The binder covers a helical face of a Paenibacillus peptidase and the loops beside it, a surface that mixes nonpolar, basic and acidic side chains. It is a helical minibinder of 63 residues. All structures and binding outcomes here are computed; none is measured.

Target: MKLQDVKKDYGLIVSLGSSCAPAINLKRYGLRKFSMPLDWMISYSLADVNRLLKNEFKNFMDFRNLHPLDETHFLLDDGDPVYLDHSRNNLSPSYFIRDSLYNIISAHDFPIIPGQGWSASYPAYRLKLEYRVGRFWNSLLSSDNSFFIRWFASAEQVLELHRILSKLLDNKKFTILILNPIPGLTLTREAEWGIGNVCVLEVPGDMNDYANWDYILQGISLNHS

Starting binder: MRTYEEVVKELKERHDELSIDELARIFAEAMKAMRARFGLEEIREMLESEEGRRLLRKFLKAN

Here is the predicted structure of the unmutated complex.
Amino acid sequence: MKLQDVKKDYGLIVSLGSSCAPAINLKRYGLRKFSMPLDWMISYSLADVNRLLKNEFKNFMDFRNLHPLDETHFLLDDGDPVYLDHSRNNLSPSYFIRDSLYNIISAHDFPIIPGQGWSASYPAYRLKLEYRVGRFWNSLLSSDNSFFIRWFASAEQVLELHRILSKLLDNKKFTILILNPIPGLTLTREAEWGIGNVCVLEVPGDMNDYANWDYILQGISLNHS
Amino acid sequence: MRTYEEVVKELKERHDELSIDELARIFAEAMKAMRARFGLEEIREMLESEEGRRLLRKFLKAN
């Protein structure tokens, strides 16, 4: 499937990771209405996301499987930066919290608050996550034509994703776009893996390069309803 | 600013009688008291659905 073939209208557009960069760029282009469950998370392997989807998010981010990492980042509110004060001088920091069952990291949702441990925010985070997961499923099952975008995957992992989505969506249409970073590459180019409904692009390694995202996303649109 | 316990007590006692706007503002106050980041517009959207209100009741029962 060529890049030109995916530049059409979709009922739902979803980031599957590997970071927040796809979701941020979908937001820049008006290609999402709200946060999806994986938007503000790090998933090193699509295989872990496949397992999450296959299990229908069962036990995802259960407290007993969570632990903080040494790494930190900053809070996001539906992709927007959160500041400590009105001056916009200081960003509010966030823990990296790893789910050991799925090997997926929350990077933007657990505030670092002096005098409090990482788990102080968990009850509120749990409610937000459960709502976002439920809203994801409702949106997915009500759409006749869904688009999935993933940064970094192997052909084997995408073949498994295709099987999982075919089962979950039954007779509903879906398209998968894969963006694979290639060291030293300066221009995006198409690849062919021979998997139906899958478009594969080899991309420069900088996931913050807006010009590359503009090239990829231009001509993709979200159904208005 | 009220404590988390004060806000949750009001929610437990009154959630069935409050308008969606009132409930969203009070629930956002509870989230802020927990230092959580759950935006008012997303809370309002959640509370407009029966499924979201069931999740709120589950949260209040557990807390």

Each trial mutates the template, the best design so far.

## Trial 1: R37D

The loop mutation R37D comes out far ahead in the prediction and becomes the template. The starting binder cannot be placed reliably, whereas D37 forms a salt bridge with target K128, despite lying near target D109. Reversing the charge plausibly turns repulsion from the lysine into attraction.

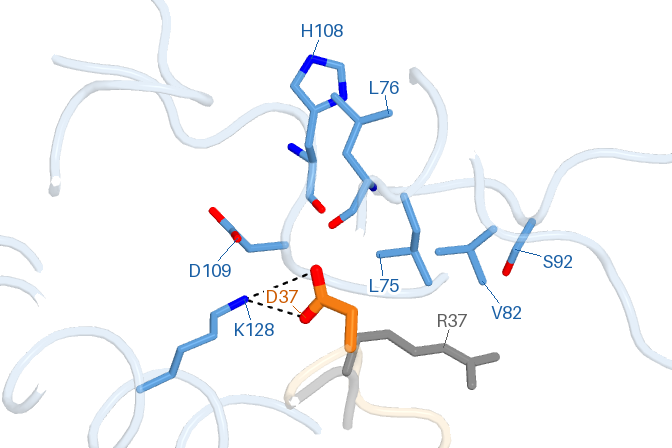
R37D near target D109 and K128, with the old side chain gray, the new one orange and target residues blue. Here and below, any dashes link polar atoms that lie close in one sampled model; only those that persist from model to model count as bonds in the text.

## Trial 2: F27Y

F27Y, in helix 2, falls far behind in the prediction. F27 rests against target L127; tyrosine keeps no stable contact, although binder L56 now meets that leucine. The hydroxyl may be costly to bury in nonpolar surroundings.

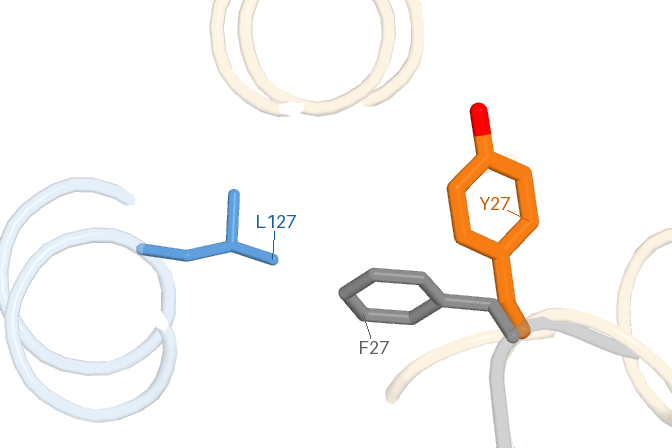
F27Y beside target L127.

## Trial 3: F27L

At the same position, F27L comes out far ahead and is carried forward. Leucine keeps the contact with target L127. Binder M34 gains target A120 and S121, binder R35 shifts from target I113 to P111, and binder E45 loses its hydrogen bond to target Y131. A smaller, wholly nonpolar side chain may let the helix settle better.

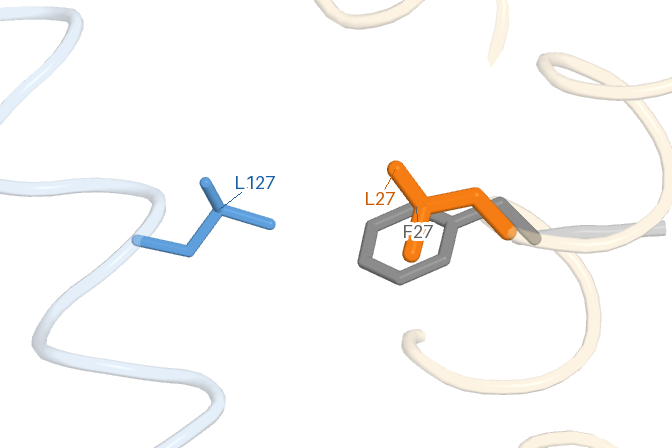
F27L beside target L127.

## Trial 4: L27F, D37I, F38Y

The prediction puts L27F with the loop mutations D37I and F38Y far behind, with no dependable placement. In the template, D37 pairs with target R132 and hydrogen-bonds to the backbone of target D78, while F38 lies against target L127, K128 and Y131. Isoleucine's side chain can make neither polar link, and L27F undoes a favorable change, but the mutations' shares cannot be separated.

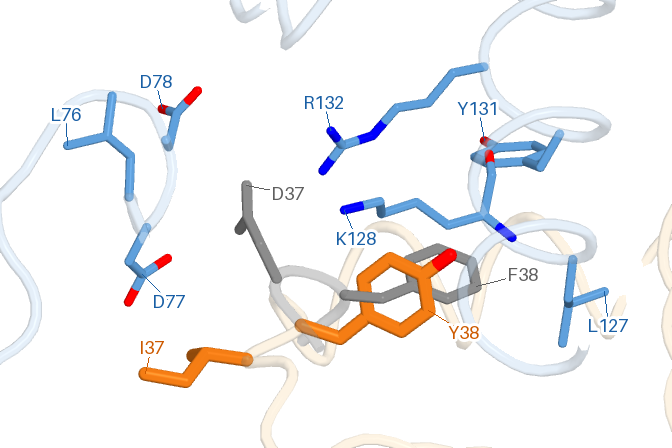
D37I and F38Y laid onto the template's pose, near target D78, L127, K128, Y131 and R132.

## Trial 5: F59W

F59W, in helix 4, comes out about level, so the template stays. Both rings contact target P123 and L127, and tryptophan adds a hydrogen bond to the P123 backbone. The larger ring apparently fits, without clear benefit.

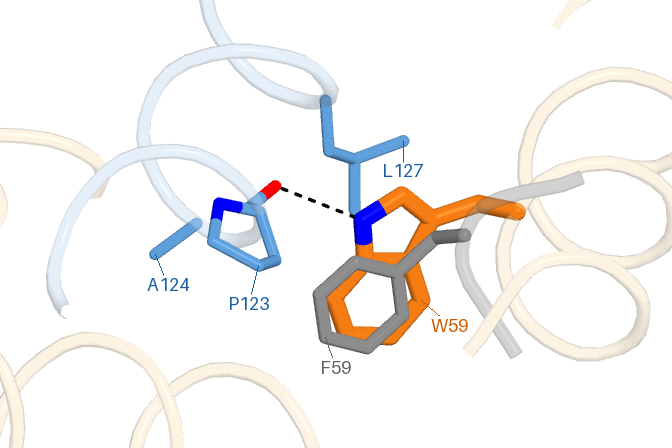
F59W near target P123, A124 and L127.

## Trial 6: K58N

K58N, also in helix 4, leaves the prediction essentially unchanged and is not kept. K58 forms a salt bridge with target E130, while asparagine finds no lasting partner. The pair seems to contribute little, as is common where water competes for charges.

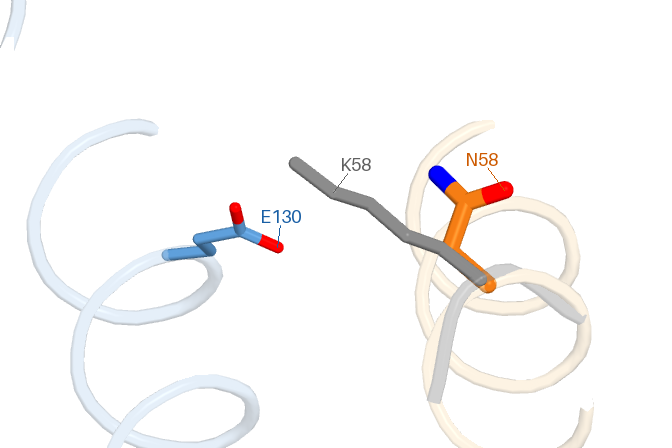
K58N beside target E130.

## Trial 7: A36L

The loop mutation A36L roughly ties with the template and is set aside. Alanine has no persistent target contact, and leucine reaches target A124. Binder Y4 and F59 also gain A124 as binder M34 loses it, so packing may be merely redistributed.

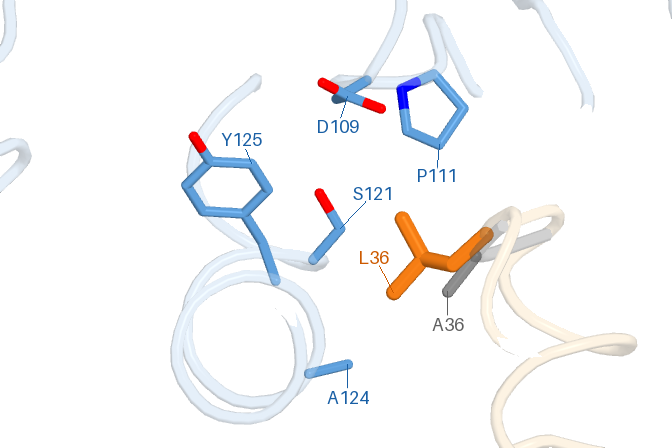
A36L near target P111, S121 and A124.

## Trial 8: M31V

With M31V in helix 2, the design lands far behind in the prediction. Valine touches target A124 as methionine does, but binder M34 loses target A120, and binder R35 and D37 lose hydrogen bonds to target S92 and D78, respectively. Short, branched valine suits helices poorly and may displace the following loop.

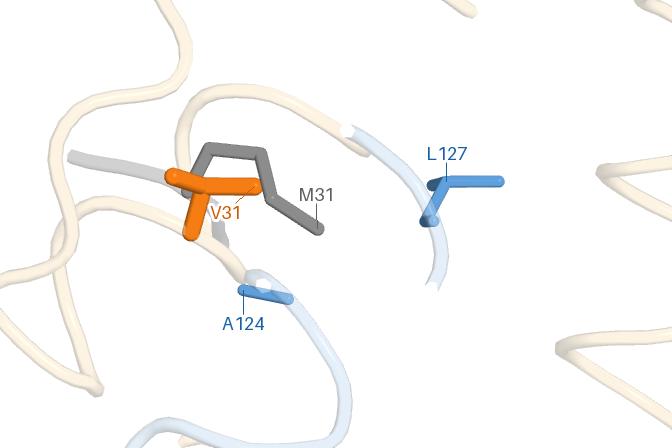
M31V near target A124 and L127.

## Trial 9: F59Y

F59Y, in helix 4, comes out far behind. The ring still meets target P123 and L127, so local contacts do not explain the drop. Elsewhere, binder R35 loses its hydrogen bond to target S92, and binder D37 its hydrogen bond to target D78 and salt bridge with R132. Since tryptophan is tolerated, the hydroxyl is a likelier cause than bulk.

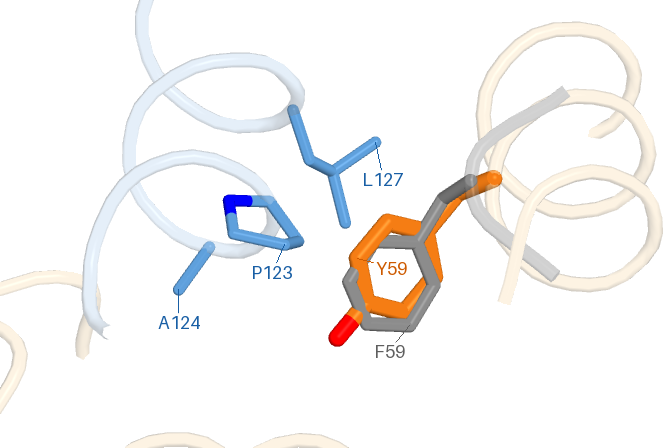
F59Y near target P123, A124 and L127.

## Trial 10: E42I

E42I, in helix 3, trails the template by a wide predicted margin. Glutamate forms salt bridges with target R132 and R135 and leans on Y131. Isoleucine retains only the tyrosine contact, and binder E45 also loses its bridge to R135. These arginines appear to need an acidic partner.

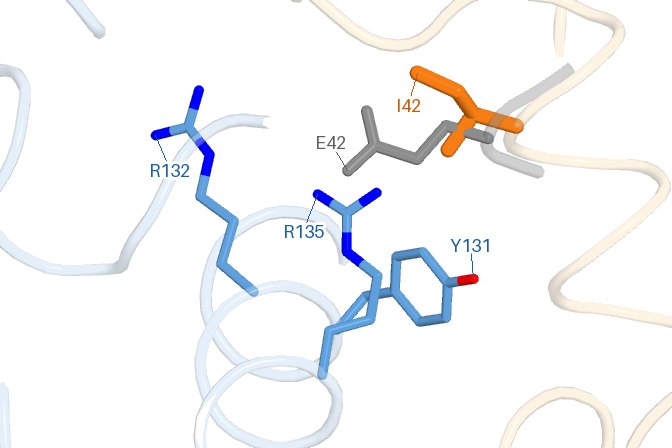
E42I near target Y131, R132 and R135.

## Trial 11: R54K

R54K, in helix 4, finishes about even and is not adopted. Neither side chain engages the target steadily, and the charge is conserved, which probably explains the indifference.

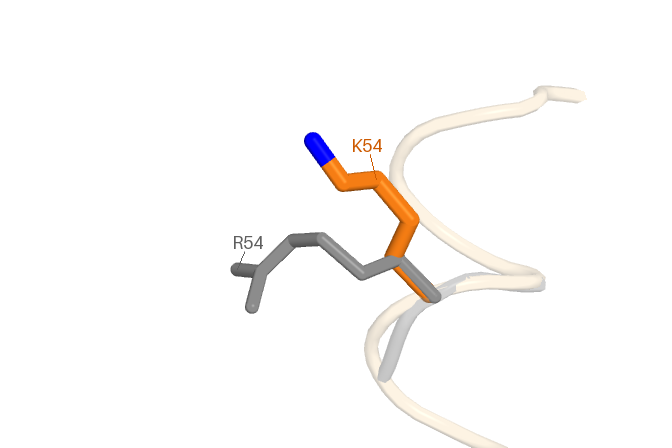
R54K, with no target residue close enough to draw.

## Trial 12: A36S, L56F, N63S

Together, A36S and N63S in loops and L56F in helix 4 come out ahead in the prediction, and all enter the template. S36 brushes target K128, where alanine has no regular partner. F56 and S63 only graze target L127 and P123, respectively, like their predecessors. The benefit may be indirect: binder Y4 gains target A124 and binder M31 gains L127, though binder M34 leaves A124. No single mutation can be credited.

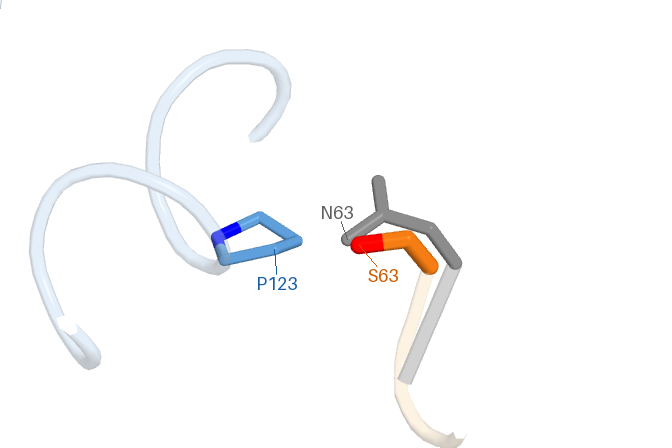
N63S beside target P123.

## Trial 13: M46W

M46W, in helix 3, drops far behind. Methionine fits against target L127 and Y131, whereas the variant has no trustworthy modelled position. A rigid indole is probably too bulky for the space the flexible chain fills.

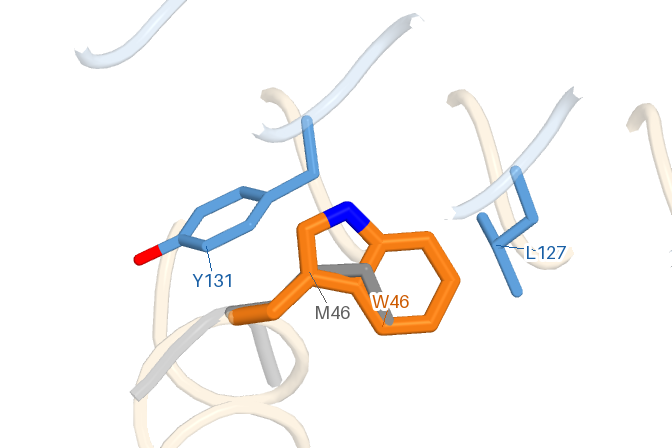
M46W laid onto the template's pose, near target L127 and Y131.

## Trial 14: F38W, E42D, A62Y

Combining F38W in the loop, E42D in helix 3 and A62Y in helix 4 leaves the design far behind in the prediction. W38 retains target L127, K128 and Y131, and binder position 62 still only skims target P123. D42 keeps glutamate's charge but loses the salt bridges to target R132 and R135. Shorter reach is a plausible cause, though this trial does not isolate it.

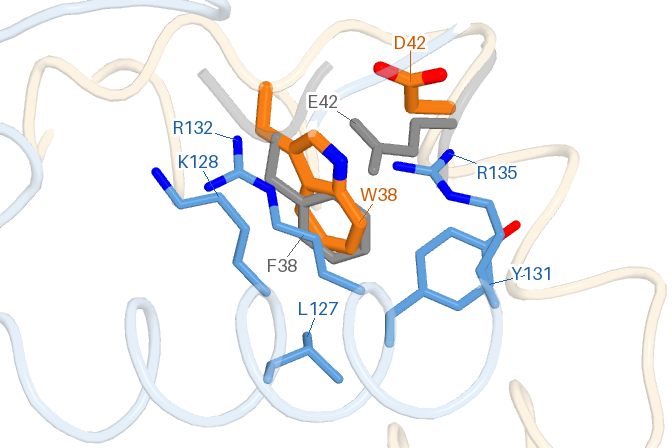
F38W and E42D near target L127, K128, Y131, R132 and R135.

## Trial 15: M31Q, M46I, F56H

M31Q, M46I and F56H, in helices 2, 3 and 4, come out far behind, with no reliable binding arrangement. In the template, M31 covers target A124 and L127, M46 covers L127 and Y131, and F56 lightly touches L127. Added polarity and branching may jointly spoil this nonpolar cluster.

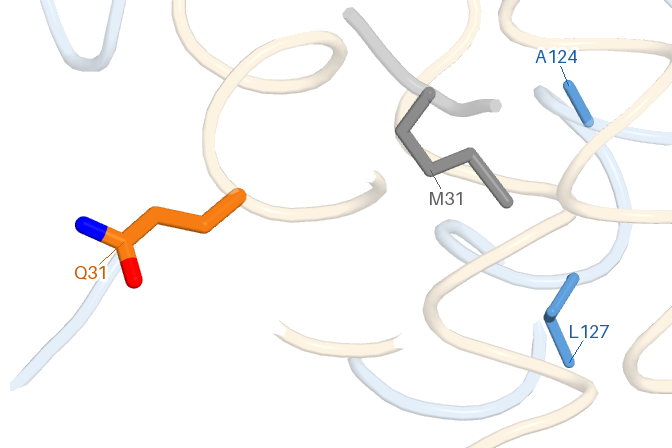
M31Q laid onto the template's pose, near target A124 and L127.

## What the target favors

The best design is that of trial 12, carrying F27L, A36S, R37D, L56F and N63S. It comes out far ahead of the start, with a confidently predicted interface.

Final binder: MRTYEEVVKELKERHDELSIDELARILAEAMKAMRSDFGLEEIREMLESEEGRRLFRKFLKAS

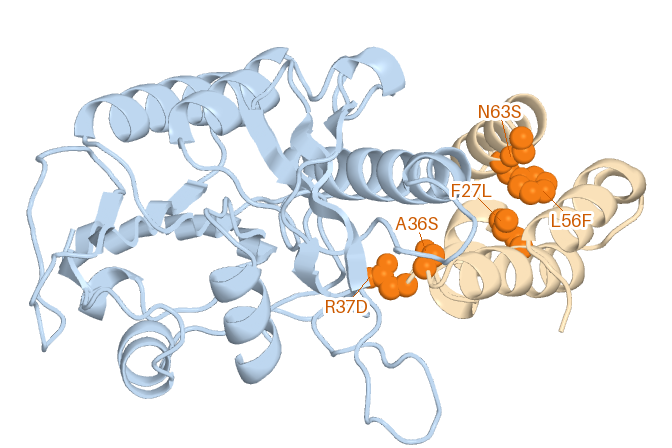
The final complex, with the target pale blue, the binder pale orange and side chains that differ from the start as orange spheres.

The predictions favor a nonpolar cover over target P123, A124, L127 and Y131, supplied by binder L27, M31, F38, M46 and F59. Leucine does best of the residues tried at 27, flexible methionine suits 31 and 46, and 59 accepts phenylalanine or tryptophan. F38 is central, though never varied alone.

Beside this patch, they favor acids facing target K128, R132 and R135: aspartate at binder position 37 and glutamate, probably for its reach, at 42. Binder R35 links to the target's loops, while the salt bridge from binder K58 appears dispensable. The changes to avoid, by these predictions, are tyrosine at 27 or 59, valine at 31, tryptophan at 46, and loss of the acid at 37 or 42.